Researcher: The surface this nanobody covers, on a bacterial DUF6935 domain-containing protein, is an exposed strand and the helices beside it.

The target sequence: MPCNLAELQALPEAVLDSPFKTAALTVAVLCAYEKDPDACMEMLNFLKGPAEVSTYEKGFIKERLSGKFYKTFSFFEGATPENGYKPNTPYVIRVSENPYSFDEENWATLYVTSGGADHPRPIKLRKKPSAGQWFLNDIQCLADIRVPIAEDPWA

The starting nanobody: DVQLVESGGGLVQPGGSLRLSCAYSGSGFRLLSVDWYRQAPGKERELVAGIRIDADTGADSTNYADSVKGRFTISRDSAKNTVYLQMNSLKPEDTAVYYCNAEALYTFYLAKYWGQGTQVTVSS

Modeller: Its CDR3 loop pairs with the target strand from Ile93 to Glu97. Numbering is sequential along each chain, without an antibody scheme. All structures and binding effects here are computed, not observed.

Researcher: The binder's Phe108 rests against target Glu13, Ala24, Leu25 and Ile93. Would lysine in place of Phe108 be a step backward?

Modeller: Yes, predicted binding worsens sharply, and no reliable complex emerges. A charged side chain probably suits this largely nonpolar pocket poorly.

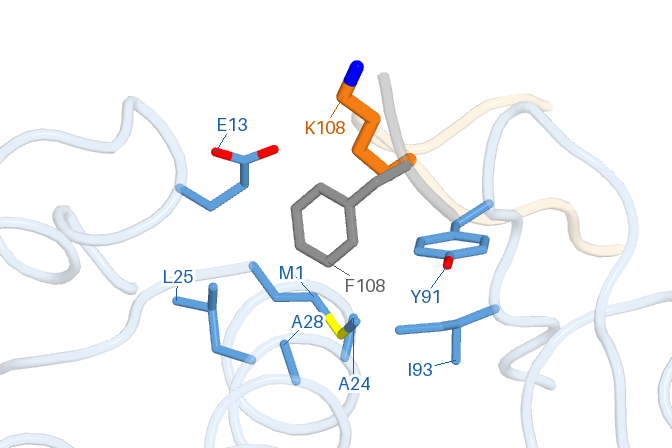
Lysine in place of Phe108 near target Ala24, Leu25 and Ile93, with the old side chain gray, the new one orange and target residues blue. In every panel, a dashed line is a polar contact in that particular model; only those that persist from model to model count as bonds in the text.

Researcher: Assess valine in place of Thr107, aspartate in place of Phe108 and aspartate in place of Tyr113. Thr107 hydrogen-bonds to target Glu13, Phe108 occupies the pocket, and Tyr113 touches target Phe20.

Modeller: Likely to lose much affinity, with no dependable placement. Charge in the pocket is again a suspect, but these mutations can't be separated.

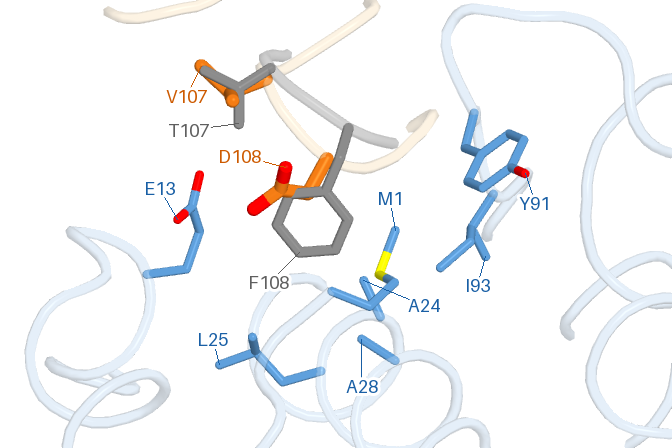
Aspartate at 108 and valine at 107, overlaid on the earlier pose near target Glu13, Leu25 and Ile93.

Researcher: Leu110 forms backbone hydrogen bonds with target Ile93 and Val95 and leans on Arg94. Does phenylalanine in place of Leu110 bind better or worse?

Modeller: Worse; predicted binding drops. The backbone bonds remain, and the ring touches target Glu77, Val92 and Arg94. Those added contacts don't explain the loss, though bulk may sit badly beside charged residues.

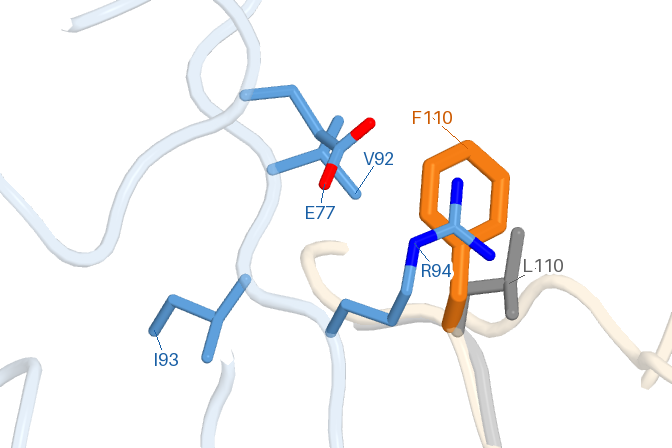
Phenylalanine in place of Leu110, with target Glu77, Val92 and Arg94.

Researcher: Ala111 touches target Phe20. Label glycine in place of Ala111 as gain, loss or neutral.

Modeller: A predicted gain, making this the best design so far. Glycine has no steady contact, but the binder shifts. Its Asp1 trades target Ser18 for a salt bridge with Lys21, while Leu105 reaches target Pro90 and Tyr106 reaches Pro12. Binder Arg45 leaves target Pro99, and Glu103 loses its salt bridge to target Arg94. Removing the methyl group may let the loop settle closer.

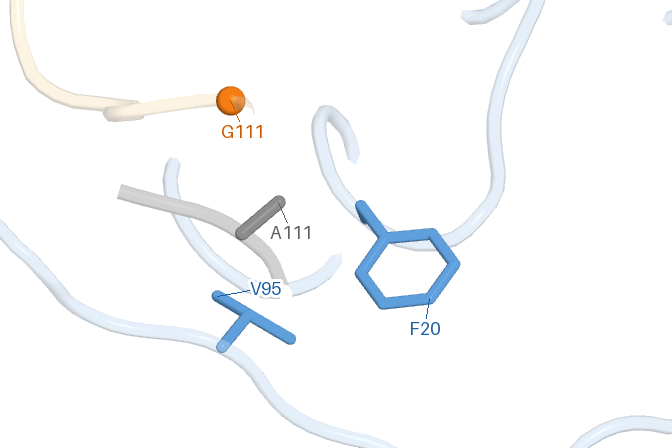
Glycine in place of Ala111, with target Phe20 and Val95.

Researcher: Keeping Gly111, take tryptophan in place of Arg30, glutamate in place of Tyr106 and lysine in place of Tyr109. Arg30 grazes target Pro90, Tyr106 meets Pro12, Glu13 and Lys21, and Tyr109 meets Glu13, Phe20 and Val95. Is binding impaired?

Modeller: Yes, severely in the prediction, which finds no convincing complex. Trading contacting rings for charges plausibly hurts, though no mutation is isolated.

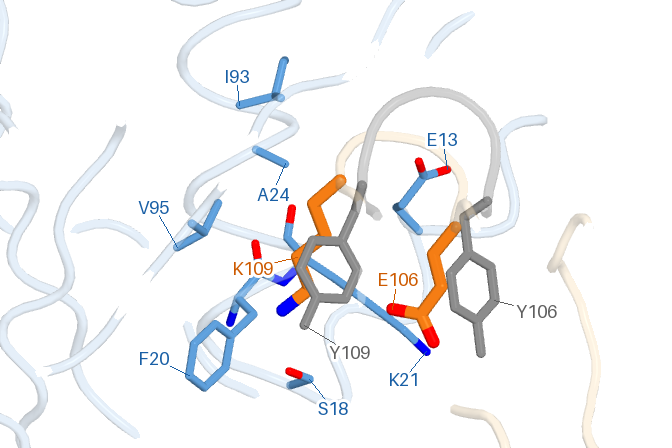
Lysine at 109 and glutamate at 106, overlaid on the earlier pose near target Glu13, Phe20 and Lys21.

Researcher: Phe108 now lies among target Met1, Pro2, Leu11, Ala28, Phe76, Tyr91 and Ile93, with backbone bonds to Glu13 and Ile93. Do valine in place of Arg30, leucine in place of Phe108 and proline in place of Tyr109 tighten or loosen the complex?

Modeller: They greatly loosen the modelled complex, leaving its arrangement uncertain. Leucine may underfill the pocket and proline may distort the loop, but the blame can't be divided.

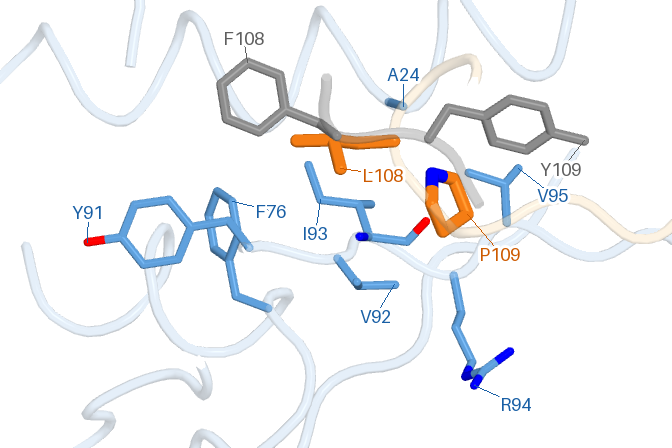
Leucine at 108 and proline at 109, overlaid on the earlier pose near target Phe76, Ile93 and Val95.

Researcher: Would proline in place of Phe108, alone in that same pocket, be a step backward?

Modeller: Yes, a large predicted one, with no trustworthy structure. Proline lacks both the aromatic ring and a backbone NH, so packing and hydrogen bonding probably suffer together.

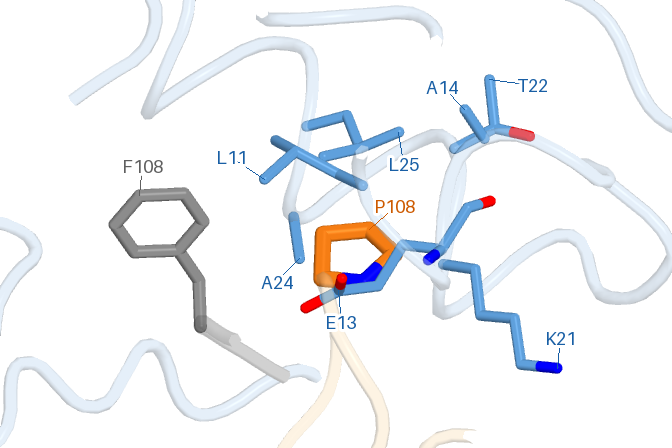
Proline in place of Phe108, overlaid on the earlier pose near target Glu13, Ala24 and Leu25.

Researcher: Besides touching target Glu13, Phe20 and Val95, Tyr109 bonds to Glu13 through its backbone. Assess tryptophan in place of Tyr109.

Modeller: Likely to lose affinity. Tryptophan keeps that bond, Phe20 and Val95, but its side chain leaves Glu13 for target Lys21 and Ala24. The larger ring may fit less comfortably against the helix.

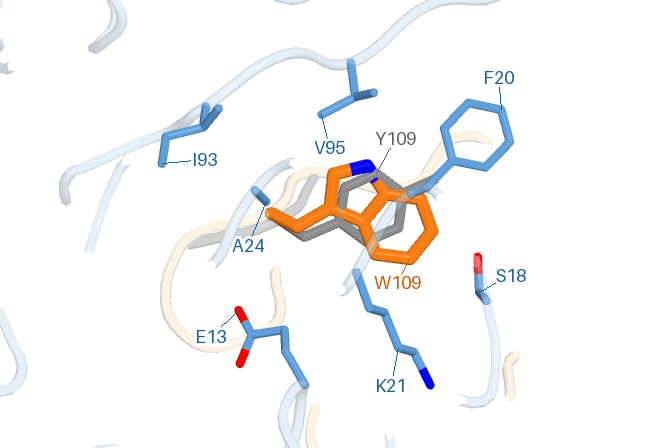
Tryptophan in place of Tyr109, with target Glu13, Phe20, Lys21 and Ala24.

Researcher: Glu103 currently has no steady target contact. Is aspartate in place of Glu103 better or worse?

Modeller: Neither, it's predicted to be about the same. The shorter acid finds no partner either, and Glu103 stays.

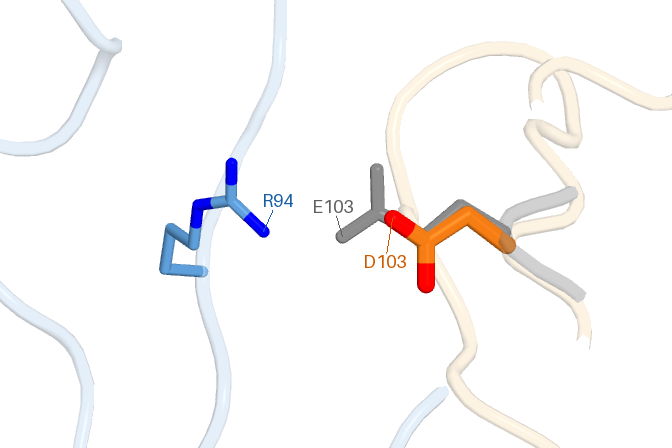
Aspartate in place of Glu103, with target Arg94.

Researcher: And how would you label serine in place of Glu103, at that same unengaged position?

Modeller: Neutral in the model, so it isn't kept. Serine also makes no lasting contact, suggesting the charge matters little in this pose.

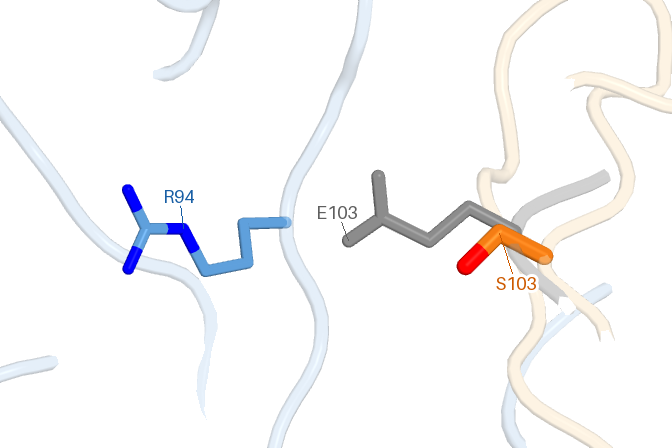
Serine in place of Glu103, with target Arg94.

Researcher: Back in the pocket by target Met1, Leu11 and Ile93, does tyrosine in place of Phe108 impair binding?

Modeller: No; predicted binding is left intact. The ring keeps most neighbours, losing target Phe76, and adds a hydrogen bond to the backbone of Met1. Aromatic filling seems to be what counts. Without a gain, Phe108 stays.

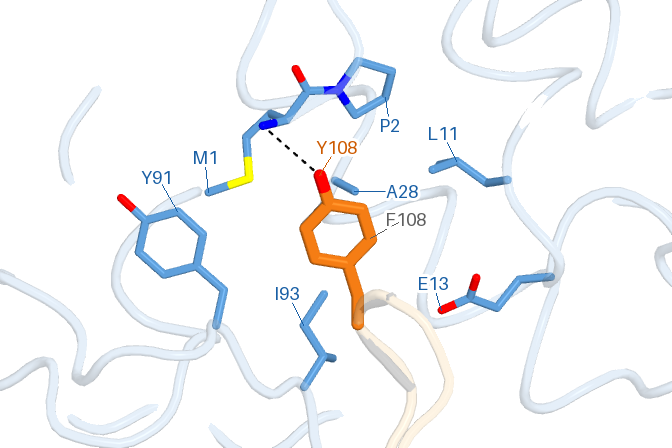
Tyrosine in place of Phe108, with target Met1, Leu11, Tyr91 and Ile93.

Researcher: Thr107 touches target Leu11, and its backbone bonds to Glu13. Does arginine in place of Thr107 tighten or loosen the complex?

Modeller: It tightens the modelled complex, giving the new best design so far. Arginine forms a salt bridge with target Glu13, the likely reason. The binder shifts again: Asp1 returns from target Lys21 to Ser18, Arg45 regains Pro99, and Leu105 and Tyr106 leave Pro90 and Pro12.

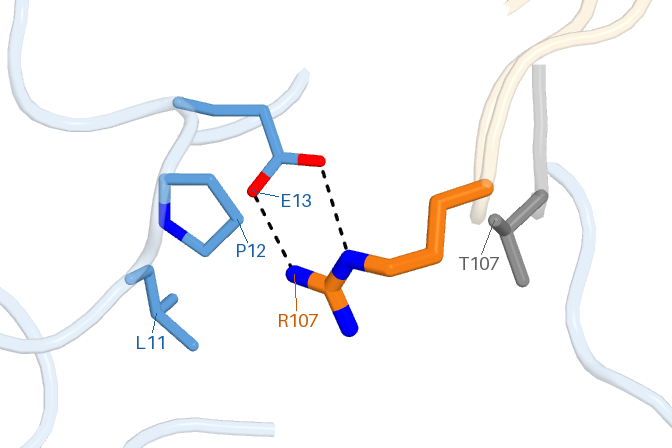
Arginine in place of Thr107 near target Leu11, Pro12 and Glu13, with the old binder overlaid on the new pose.

Researcher: With Arg107 kept, Gly111 only brushes target Phe20 and Val95. Would serine in place of Gly111 be a step backward?

Modeller: Yes, predicted binding worsens greatly. Serine presses on Phe20, while binder Lys112 loses its contact with target Ser96 and its backbone bond to Glu97. Since glycine also beats alanine, a side chain here may prop the strands apart.

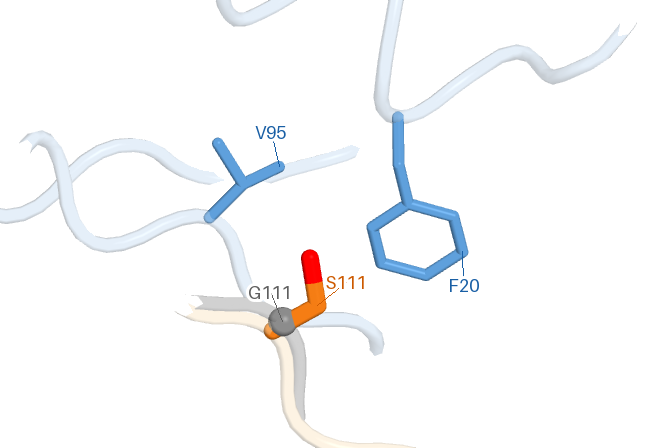
Serine in place of Gly111, with target Phe20 and Val95.

Researcher: Assess phenylalanine in place of Arg107, leucine in place of Phe108 and asparagine in place of Lys112. Arg107 pairs with target Glu13, and Phe108 touches Glu13, Ala24, Leu25 and Ile93. Lys112 touches Ser96 and makes backbone bonds with Val95 and Glu97.

Modeller: Likely to lose a lot of affinity. Leucine and asparagine preserve their predecessors' contacts, while Phe107 merely skims target Glu13 and Tyr91. The lost salt bridge is a candidate cause, as is poorer pocket filling.

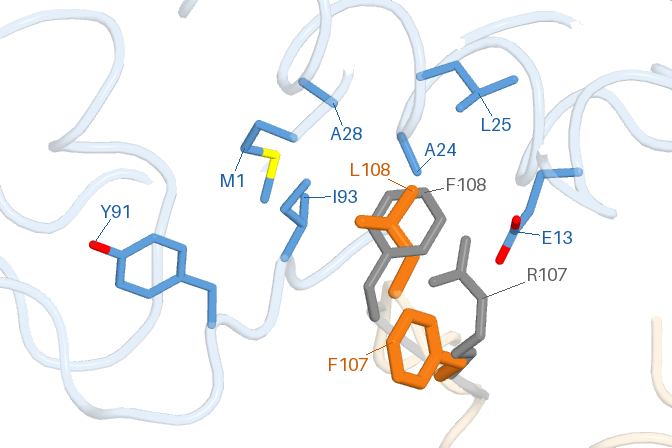
Leucine at 108 and phenylalanine at 107, with target Glu13, Leu25, Tyr91 and Ile93.

Researcher: Consider arginine in place of Leu32, phenylalanine in place of Tyr106 and serine in place of Leu110. Leu32 and Tyr106 have no steady contacts, while Leu110 pairs with the target strand and touches Arg94. Better or worse?

Modeller: Better; predicted binding improves, and this becomes the best design so far. Arg32, in CDR1, forms a salt bridge with target Glu77, despite lying near the like-charged Arg94. Ser110 keeps the backbone bonds but leaves Arg94, and Phe106 stays unengaged. Binder Arg107 reaches target Pro12 and Trp114 bonds to the Glu97 backbone, though Glu103 nears acidic Glu77 and Asp1 loses its packing against Ser18. Serine may make room for the new bridge, but the credit belongs to the set.

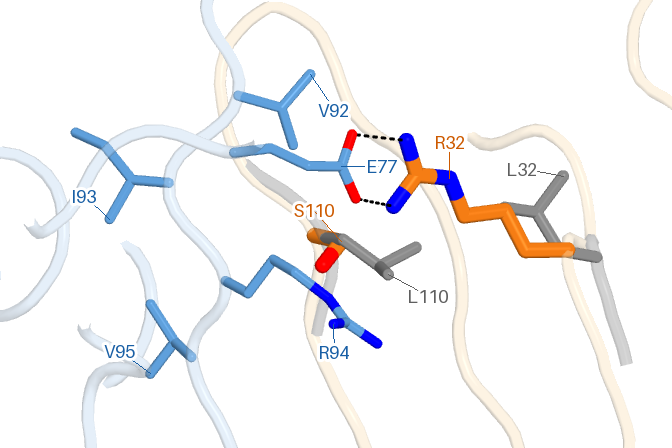
Serine at 110 and arginine at 32, with target Glu77, Arg94 and Val95.

Researcher: On that design, label tyrosine in place of Glu103, glutamine in place of Phe108 and lysine in place of Tyr109. Glu103 now pairs with target Arg94, Phe108 fills its pocket, and Tyr109 touches Phe20, Lys21, Ala24 and Ile93.

Modeller: A large predicted loss, without a credible bound structure. Polar residues replacing both rings probably hurt, though the change at 103 may contribute.

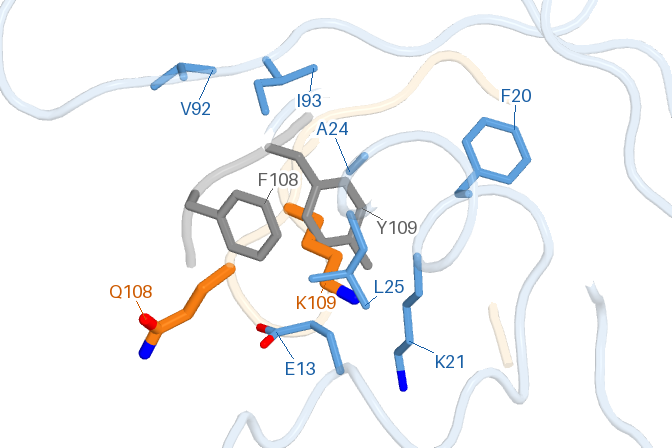
Glutamine at 108 and lysine at 109, overlaid on the earlier pose near target Phe20, Ala24 and Ile93.

Researcher: Does glutamate in place of Tyr109, alone on that patch around target Phe20, impair binding?

Modeller: Yes, predicted binding is impaired. Of those contacts only Ala24 survives, and the acid sits near target Glu13. Lost packing and repulsion probably both matter.

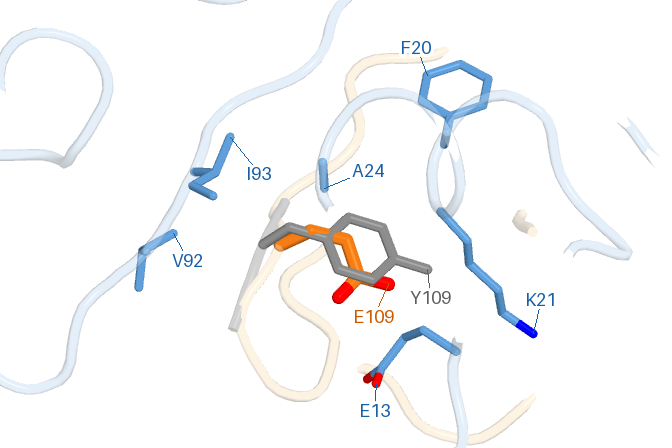
Glutamate in place of Tyr109, with target Glu13, Phe20 and Ala24.

Researcher: Which design is best overall, and what does this target want?

Modeller: The one carrying Arg32, Phe106, Arg107, Ser110 and Gly111. It is predicted to bind far better than the start, with a confidently modelled interface.

Its sequence: DVQLVESGGGLVQPGGSLRLSCAYSGSGFRLRSVDWYRQAPGKERELVAGIRIDADTGADSTNYADSVKGRFTISRDSAKNTVYLQMNSLKPEDTAVYYCNAEALFRFYSGKYWGQGTQVTVSS

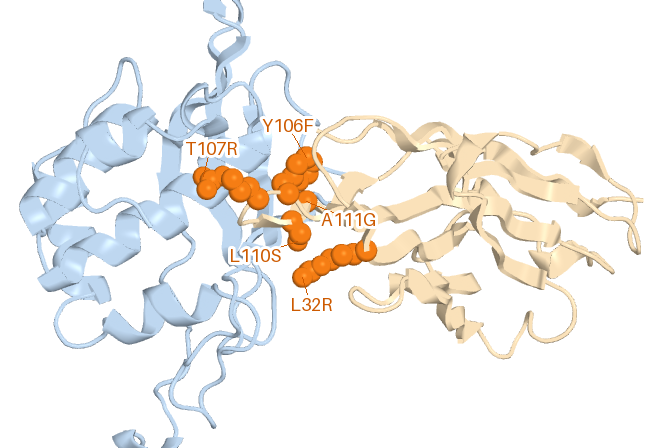
The whole final complex, with the target pale blue, the binder pale orange and side chains that differ from the start as orange spheres.

The predictions favor a CDR3 whose backbone at 108, 110 and 112 pairs with target Ile93, Val95 and Glu97. They favor phenylalanine or tyrosine at 108 for the nonpolar pocket, tyrosine at 109 against target Phe20, and glycine at 111. At the edges, they favor arginine at 107 for target Glu13 and, supported only in combination, arginine at 32 for Glu77 with serine at 110. Position 103 looks tolerant when it is unengaged. They argue against charge or proline at 108, glutamate or tryptophan at 109, a bulky ring at 110, and even small side chains at 111.